The target is a bacterial polymerase beta nucleotidyltransferase domain-containing protein.

Target sequence: MTPQHYPEDQLKADILSIAKKHFDLLTTKIFIFGSRATDKGDDRSDIDLGIESNPPISLDSLQKFKEELDNLNTLYTIDVVNFNQVSSEFNKVASQKKIYLN

Starting nanobody sequence: QVQLVEYGGGSVQAGGYLRLSCVASGSISSILVAGWYRQAPGKERELVASIYLDGETEYADSVKGRFTISRDNAKNTVYLQMNSLKPEDTAVYYCAAKFVDRPGETYWGQGTQVTVSS

The predicted pose of the binder on its target:
């Protein structure tokens, strides 16, 4: 299968479709973050995906989510960060630019 | 501004039924996901049922086969039909929703009491 241009709206929809299998989307926030996602549009590299939930998500759910994301037909690497476990310094910097999927 | 208001709570004997309504008002778009949660005294709030934009539903194991979540998009209303009620279903029931045009935000109702007596 040949990778194609992956429209932003389609990528968000596909990520959400996978997420609802593993998380309660009413209590879990899923978002794109990082300056590369919002600056000049570094289209060649990673997409940083943040997850934050109260109550916290399980490691098993997170791992299954990552595994399904890896199966998407995209040229991007999707890096998933659990924001319940990041430092307060990381959170302050990363939280400046969030694009929520849900 | 968005408001969710629950209706339909009350007292009923075990084996009875109730239908809860959650009416969304304000300047809003389509519901991305909506759900019902419940909280009994001294317990953590738990998900009871949820319904997604595409019509998929999920239920807590404790209510499967007895409760049905549905929605009426024209009225911006989400329903929970509760059949075969048990005393263990006694709780305050909360509606929650996310909307397509309001990413990152979950809106909650103030809750409605359901009491099931034996």
């Amino acid at each position: 299968m040949t990778p194609q241009h992956y429209p932003e709206d389609q990528l968000k929809a596909d990520i959400l479709s996978i997420a609802k299998k593993h998380f309660d989307l009413l209590t879990t926030k899923i978002f794109i973050f990082g300056s590369r996602a919002t600056d000049k549009g570094d289209d060649r590299s990673d997409i940083d995906l943040g997850i934050e939930s109260n109550p916290p998500i399980s490691l098993d759910s997170l791992q299954k989510f990552k595994e399904e994301l890896d199966n998407l037909n995209t040229l991007y690497t999707i890096d998933v960060v659990n924001f319940n476990q990041v430092s307060s310094e990381f959170n302050k910097v990363a939280s400046q630019k969030k694009i929520y999927l849900n | 501004q968005v408001q969710l208001v629950e209706y339909g709570g009350g007292s009923v004997q075990a084996g009875g039924y109730l239908r809860l309504s959650c009416v969304a008002s304000g300047s809003i778009s389509s519901i991305l996901v909506a759900g019902w949660y419940r909280q009994a005294p001294g317990k953590e709030r738990e998900l009871v049922a949820s319904i997604y934009l595409d019509g998929e539903t999920e239920y807590a194991d404790s209510v499967k086969g007895r409760f049905t979540i549905s929605r009426d998009n024209a009225k911006n209303t989400v329903y929970l039909q509760m059949n075969s009620l048990k005393p263990e279903d006694t709780a305050v029931y909360y509606c929650a929703a996310k909307f397509v045009d309001r990413p990152g935000e979950t809106y909650w109702g103030q809750g409605t009491q359901v009491t099931v007596s034996s």

All structures and binding effects described here are predicted by computation, not measured in the laboratory.

Round 1 makes three substitutions in the binder: L to T at position 32, Y to F at position 52 and T to Y at position 106. Predicted affinity falls steeply. Originally, L32 rests against target N102, Y52 against target K20 and L25, and T106 hydrogen-bonds to the backbone of target L26. A bulky tyrosine may not fit there, but the variant cannot be placed reliably and no substitution is isolated.

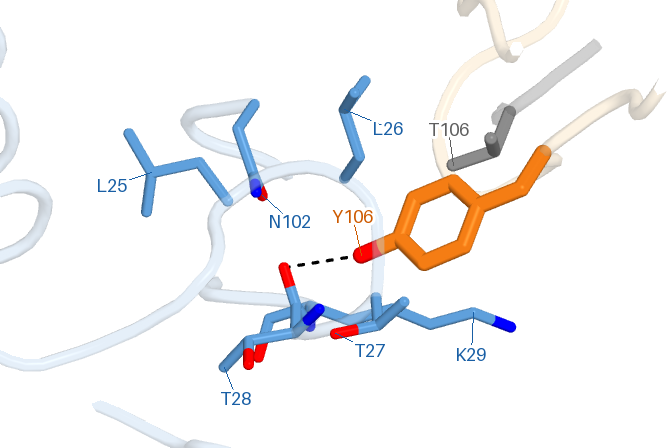
T to Y at binder position 106, with the old side chain gray, the new one orange, and target L25 through K29 and N102 blue. In every panel, a dashed line is a polar contact in that particular model; the discussion ignores those that don't recur across predictions.

Round 2 changes Y to R at position 52, D to N at position 54 and G to D at position 104. The modelled hold loosens greatly, leaving no dependable binding geometry. Binder D54 had formed a salt bridge with target K20, and G104 a backbone hydrogen bond with target N102. Removing an acid while adding a positive charge near the lysine plausibly contributes.

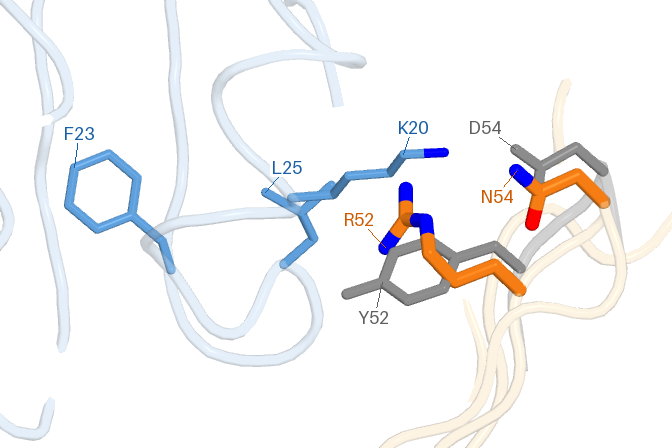
Y to R at position 52 and D to N at position 54, with target K20, F23 and L25.

Round 3 combines V to D at position 33, E to R at position 56 and A to P at position 96. This variant is expected to bind far less avidly than the incumbent, the best design so far. Binder V33 and A96 had touched target L26, and E56 had paired with target K20. Charge beside a leucine and repulsion from the lysine are both possible causes, though the new arrangement is uncertain.

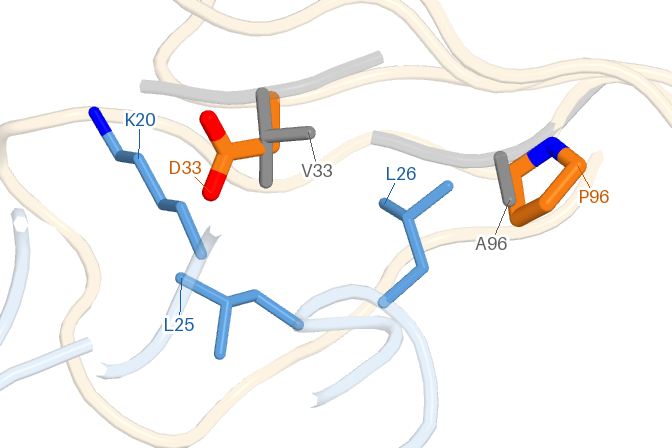
V to D at position 33 and A to P at position 96, with target K20, L25 and L26.

Round 4 tests E to F at position 58, in CDR2. The predicted verdict is a large gain. The glutamate only grazed target K20, whereas phenylalanine lies against both K20 and K21. Lysine carries a long hydrocarbon stem beneath its charge, which probably offers the ring a nonpolar surface. This variant becomes the incumbent.

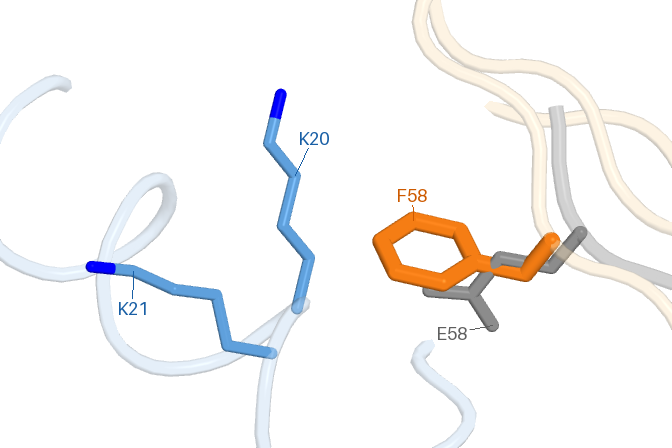
E to F at position 58, with target K20 and K21.

In round 5, under P to H at position 103 in CDR3, computed affinity moves downward. Proline scarcely reached target Y100 and N102; histidine contacts both and hydrogen-bonds to the Y100 backbone. Meanwhile binder K98 gains a hydrogen bond to the backbone of target L25 but loses its packing against L25 and N102. That rearrangement may cost more than the new bonds return.

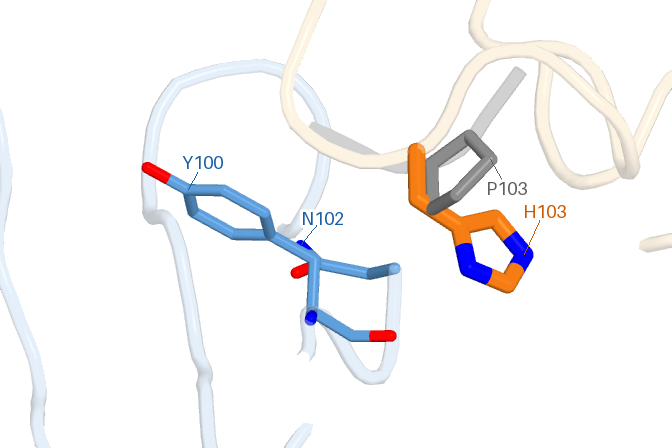
P to H at position 103, with target Y100 and N102.

With G to A at position 104 in round 6, the predicted hold weakens sharply and no credible complex emerges. The glycine had bonded backbone to backbone with target N102. Since alanine adds only a methyl group, the position probably lacks room for a side chain or needs a backbone conformation that favors glycine.

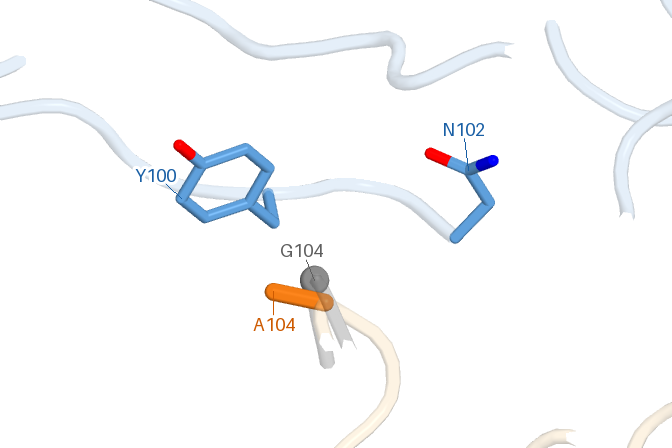
G to A at position 104, with target Y100 and N102.

The round 7 variant, P to M at position 103, is expected to bind about as well as the incumbent, which stays. Methionine spreads over target Y100, L101 and N102, where proline made little contact. The contacts do not explain why this wider reach brings no benefit.

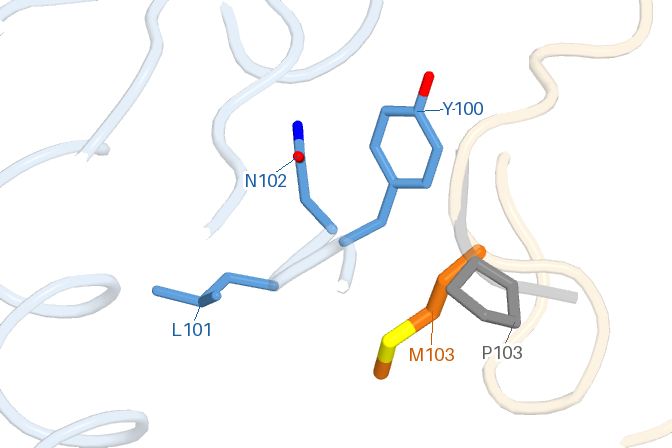
P to M at position 103, with target Y100, L101 and N102.

Round 8 brings together V to L at position 33, F to L at position 58 and G to A at position 104. The computed verdict is a heavy loss, without a trustworthy structure. Packing against target L26, K20 and K21 may suffer, but the alanine was very damaging alone, so little can be concluded about either new leucine.

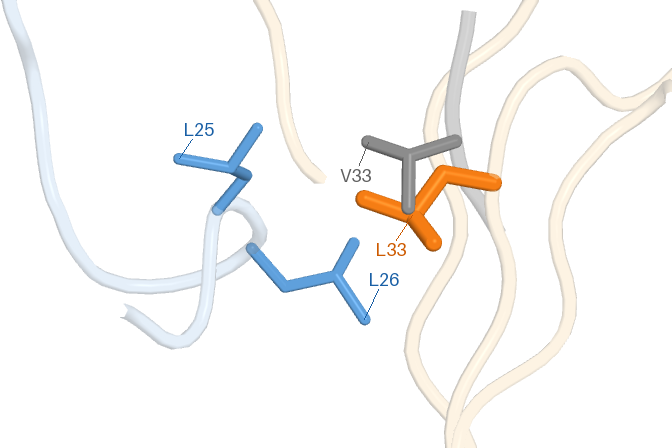
V to L at position 33, with target L25 and L26.

Under D to E at position 54, in round 9, predicted affinity declines. Both acids form a salt bridge with target K20, so the contacts leave the difference unexplained. The shorter aspartate may hold its charge in place with less strain or less loss of flexibility.

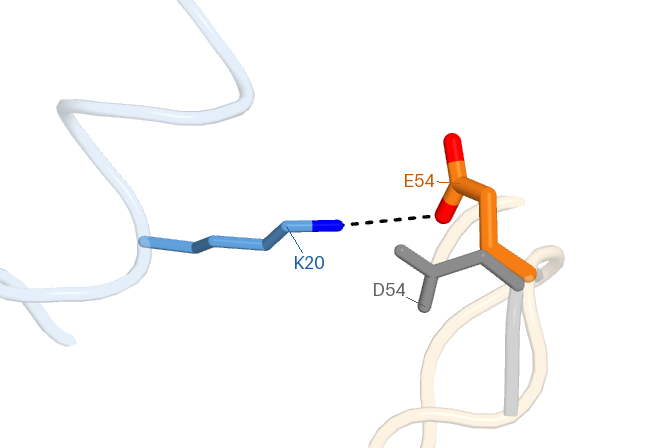
D to E at position 54, with target K20.

Round 10 changes Y to F at position 52, F to W at position 58 and K to H at position 98. The modelled grip slackens severely, and the binder has no reliable placement. The replaced aromatic residues had flanked target K20, while K98 had lain along target L25, L26 and N102. Which substitution is responsible remains open.

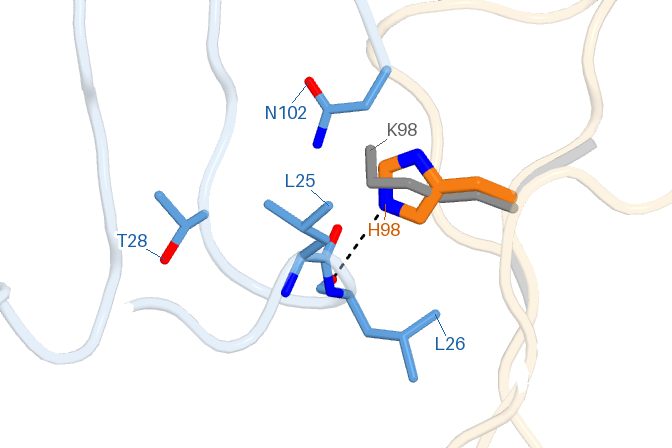
K to H at position 98, with target L25, L26, T28 and N102.

The round 11 variant, P to L at position 103, is predicted to bind more avidly than the incumbent and replaces it. Leucine turns proline's marginal contact with target Y100 and N102 into steady packing. Histidine and methionine also reached these residues, so the advantage may come from leucine's compact, branched, nonpolar shape.

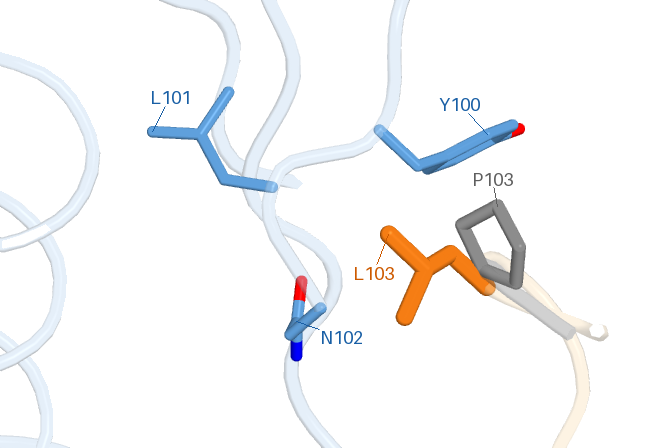
P to L at position 103, with target Y100, L101 and N102.

Round 12 tests D to L at position 54. The predicted verdict is a loss. The salt bridge with target K20 disappears, and leucine finds no lasting contact in its place. Although the two side chains are similar in shape, this position appears to need the charge.

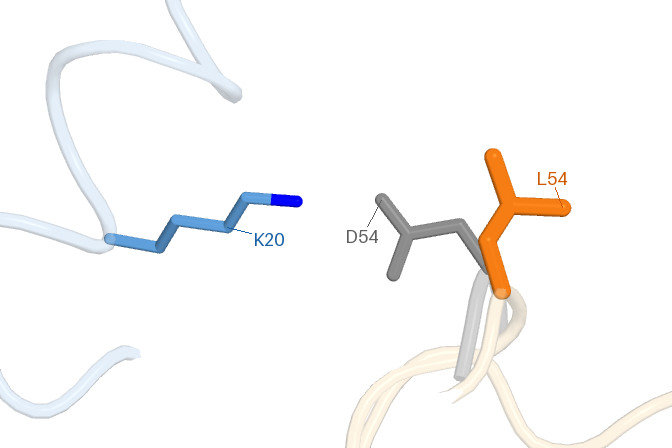
D to L at position 54, with target K20.

In round 13, under K to R at position 98, computed affinity drops. Arginine still touches target N102 and adds a hydrogen bond to its backbone, but gives up lysine's packing against target L25 and L26. As the charge is conserved, the result suggests that the useful part of the lysine is its hydrocarbon stem.

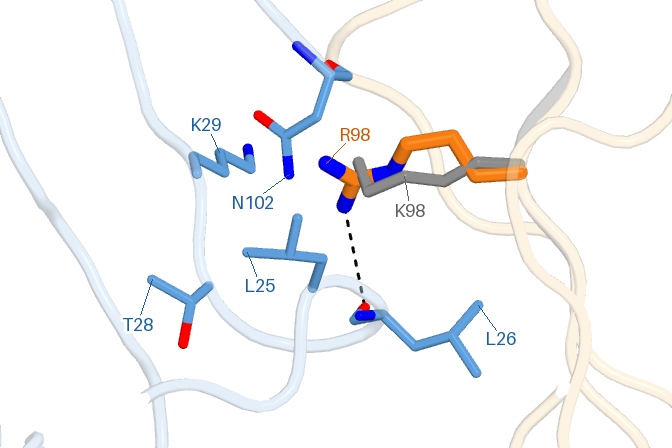
K to R at position 98, with target L25, L26, T28, K29 and N102.

With V to T at position 33 in round 14, the predicted hold on the target loosens. Both versions of this CDR1 residue sit against target L26. Threonine exchanges a methyl for a hydroxyl, and the likely penalty is the partial burial of that polar group beside a leucine side chain, which cannot hydrogen-bond to it.

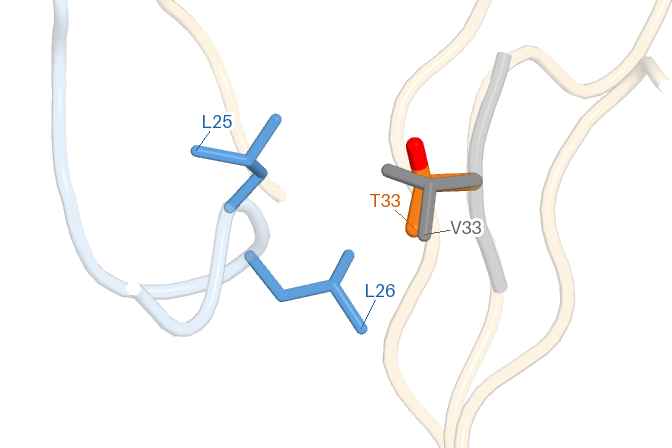
V to T at position 33, with target L25 and L26.

The round 15 variant, D to N at position 54, is expected to bind less avidly than the incumbent. The salt bridge with target K20 dwindles to a glancing contact. Asparagine is nearly the same size as aspartate but neutral, which again points to the importance of the negative charge.

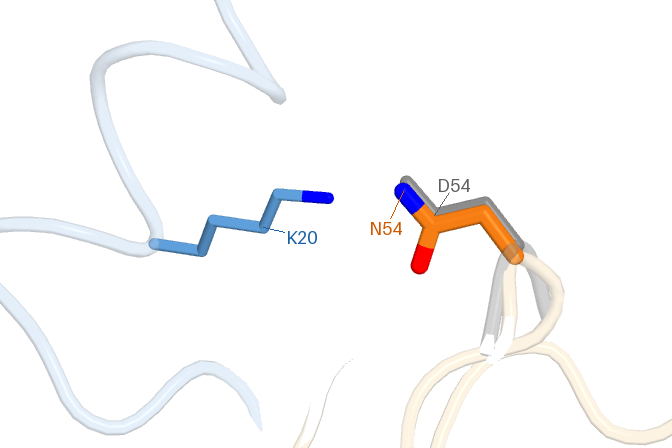
D to N at position 54, with target K20.

Round 16 tests E to N at position 56. The computed verdict is a loss. The shorter, neutral side chain hardly reaches target K20, with which glutamate formed a salt bridge, and binder F58 also loses its contact with that lysine. E56 may therefore help position the lysine for the ring.

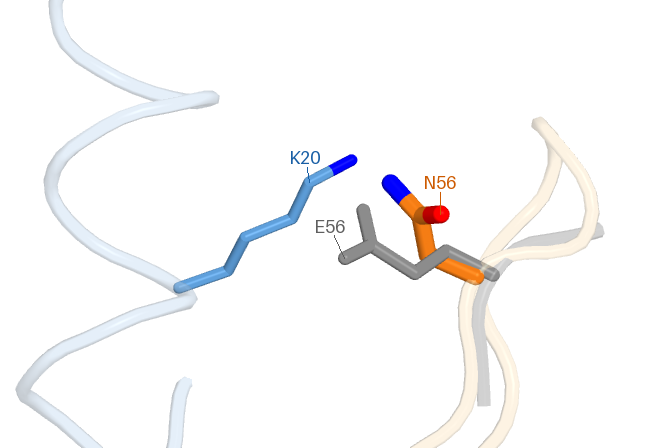
E to N at position 56, with target K20.

Round 17 combines K to I at position 98, D to N at position 101 and L to R at position 103. Predicted affinity moves upward, and all three are carried forward. Binder I98 keeps the packing against target L26 and N102, though not L25. Binder R103 leaves target Y100, stays against N102 and hydrogen-bonds to the backbone of target L101. Binder position 101 makes no stable contact before or after, while binder T106 gains a hydrogen bond to target K29. A nonpolar partner for L26 and the new bonds may all help, but the credit cannot be divided.

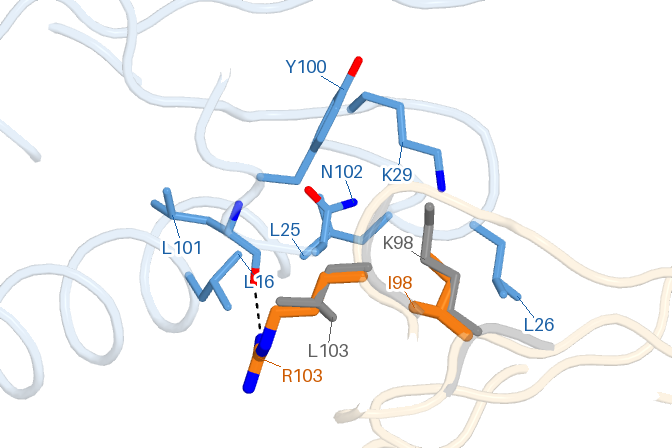
K to I at position 98 and L to R at position 103, with target residues including L26, K29, Y100, L101 and N102.

Round 18 changes Y to W at position 52, D to H at position 54 and G to D at position 104. The modelled hold loosens drastically, with no convincing bound arrangement. The variant removes both the aspartate paired with target K20 and the glycine bonded to target N102. Each position was sensitive alone, so the tryptophan's effect is unknown.

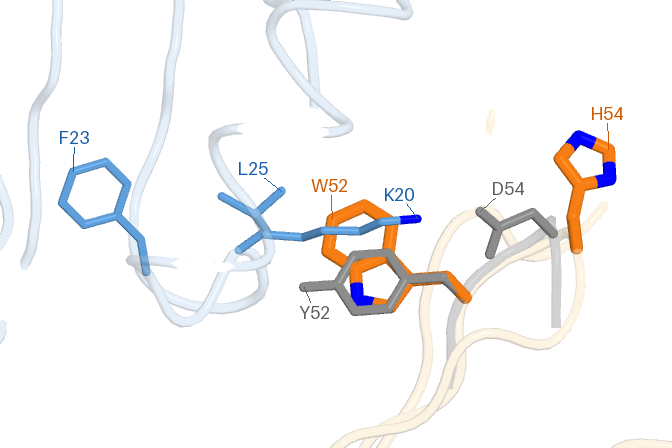
Y to W at position 52 and D to H at position 54, laid onto the incumbent's pose, with target K20, F23 and L25.

The best design overall is the one from round 17, predicted to bind far better than the starting nanobody. It carries E to F at position 58, K to I at position 98, D to N at position 101 and P to R at position 103.

Final sequence: QVQLVEYGGGSVQAGGYLRLSCVASGSISSILVAGWYRQAPGKERELVASIYLDGETFYADSVKGRFTISRDNAKNTVYLQMNSLKPEDTAVYYCAAIFVNRRGETYWGQGTQVTVSS

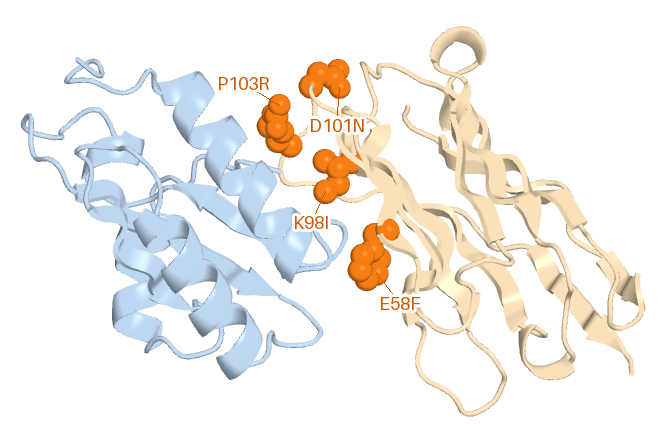
The whole final complex, with the target pale blue, the binder pale orange and the side chains that differ from the start as orange spheres.

The predictions favor a binder that matches three regions of this target. Around the helical target residue K20, they favor acids at binder positions 54 and 56, specifically aspartate at 54, with Y52 packed alongside. Phenylalanine at position 58 gives the largest predicted gain, although it is no longer among the steady contacts of the final model.

Around the target loop from D24 to T27, they favor nonpolar packing on L26, supplied by binder V33 and I98. Binder Y37 hydrogen-bonds to target D24, and binder T106 to the target's L26 backbone and K29. Framework residues L47 and W108 add packing against target D24 and T27, respectively.

At the target's Y100 to N102 end, they favor glycine at binder position 104 for the backbone bond to N102, which binder L32 also touches. Position 103 is more permissive: leucine helps alone, and arginine is accommodated in the best combination.

The predictions argue against alanine at binder position 104, histidine at 103, arginine at 98, a polar group at 33, a longer acid at 54, and loss of charge at 54 or 56. Even conservative substitutions can weaken the modelled binding, and a new hydrogen bond need not compensate for lost packing.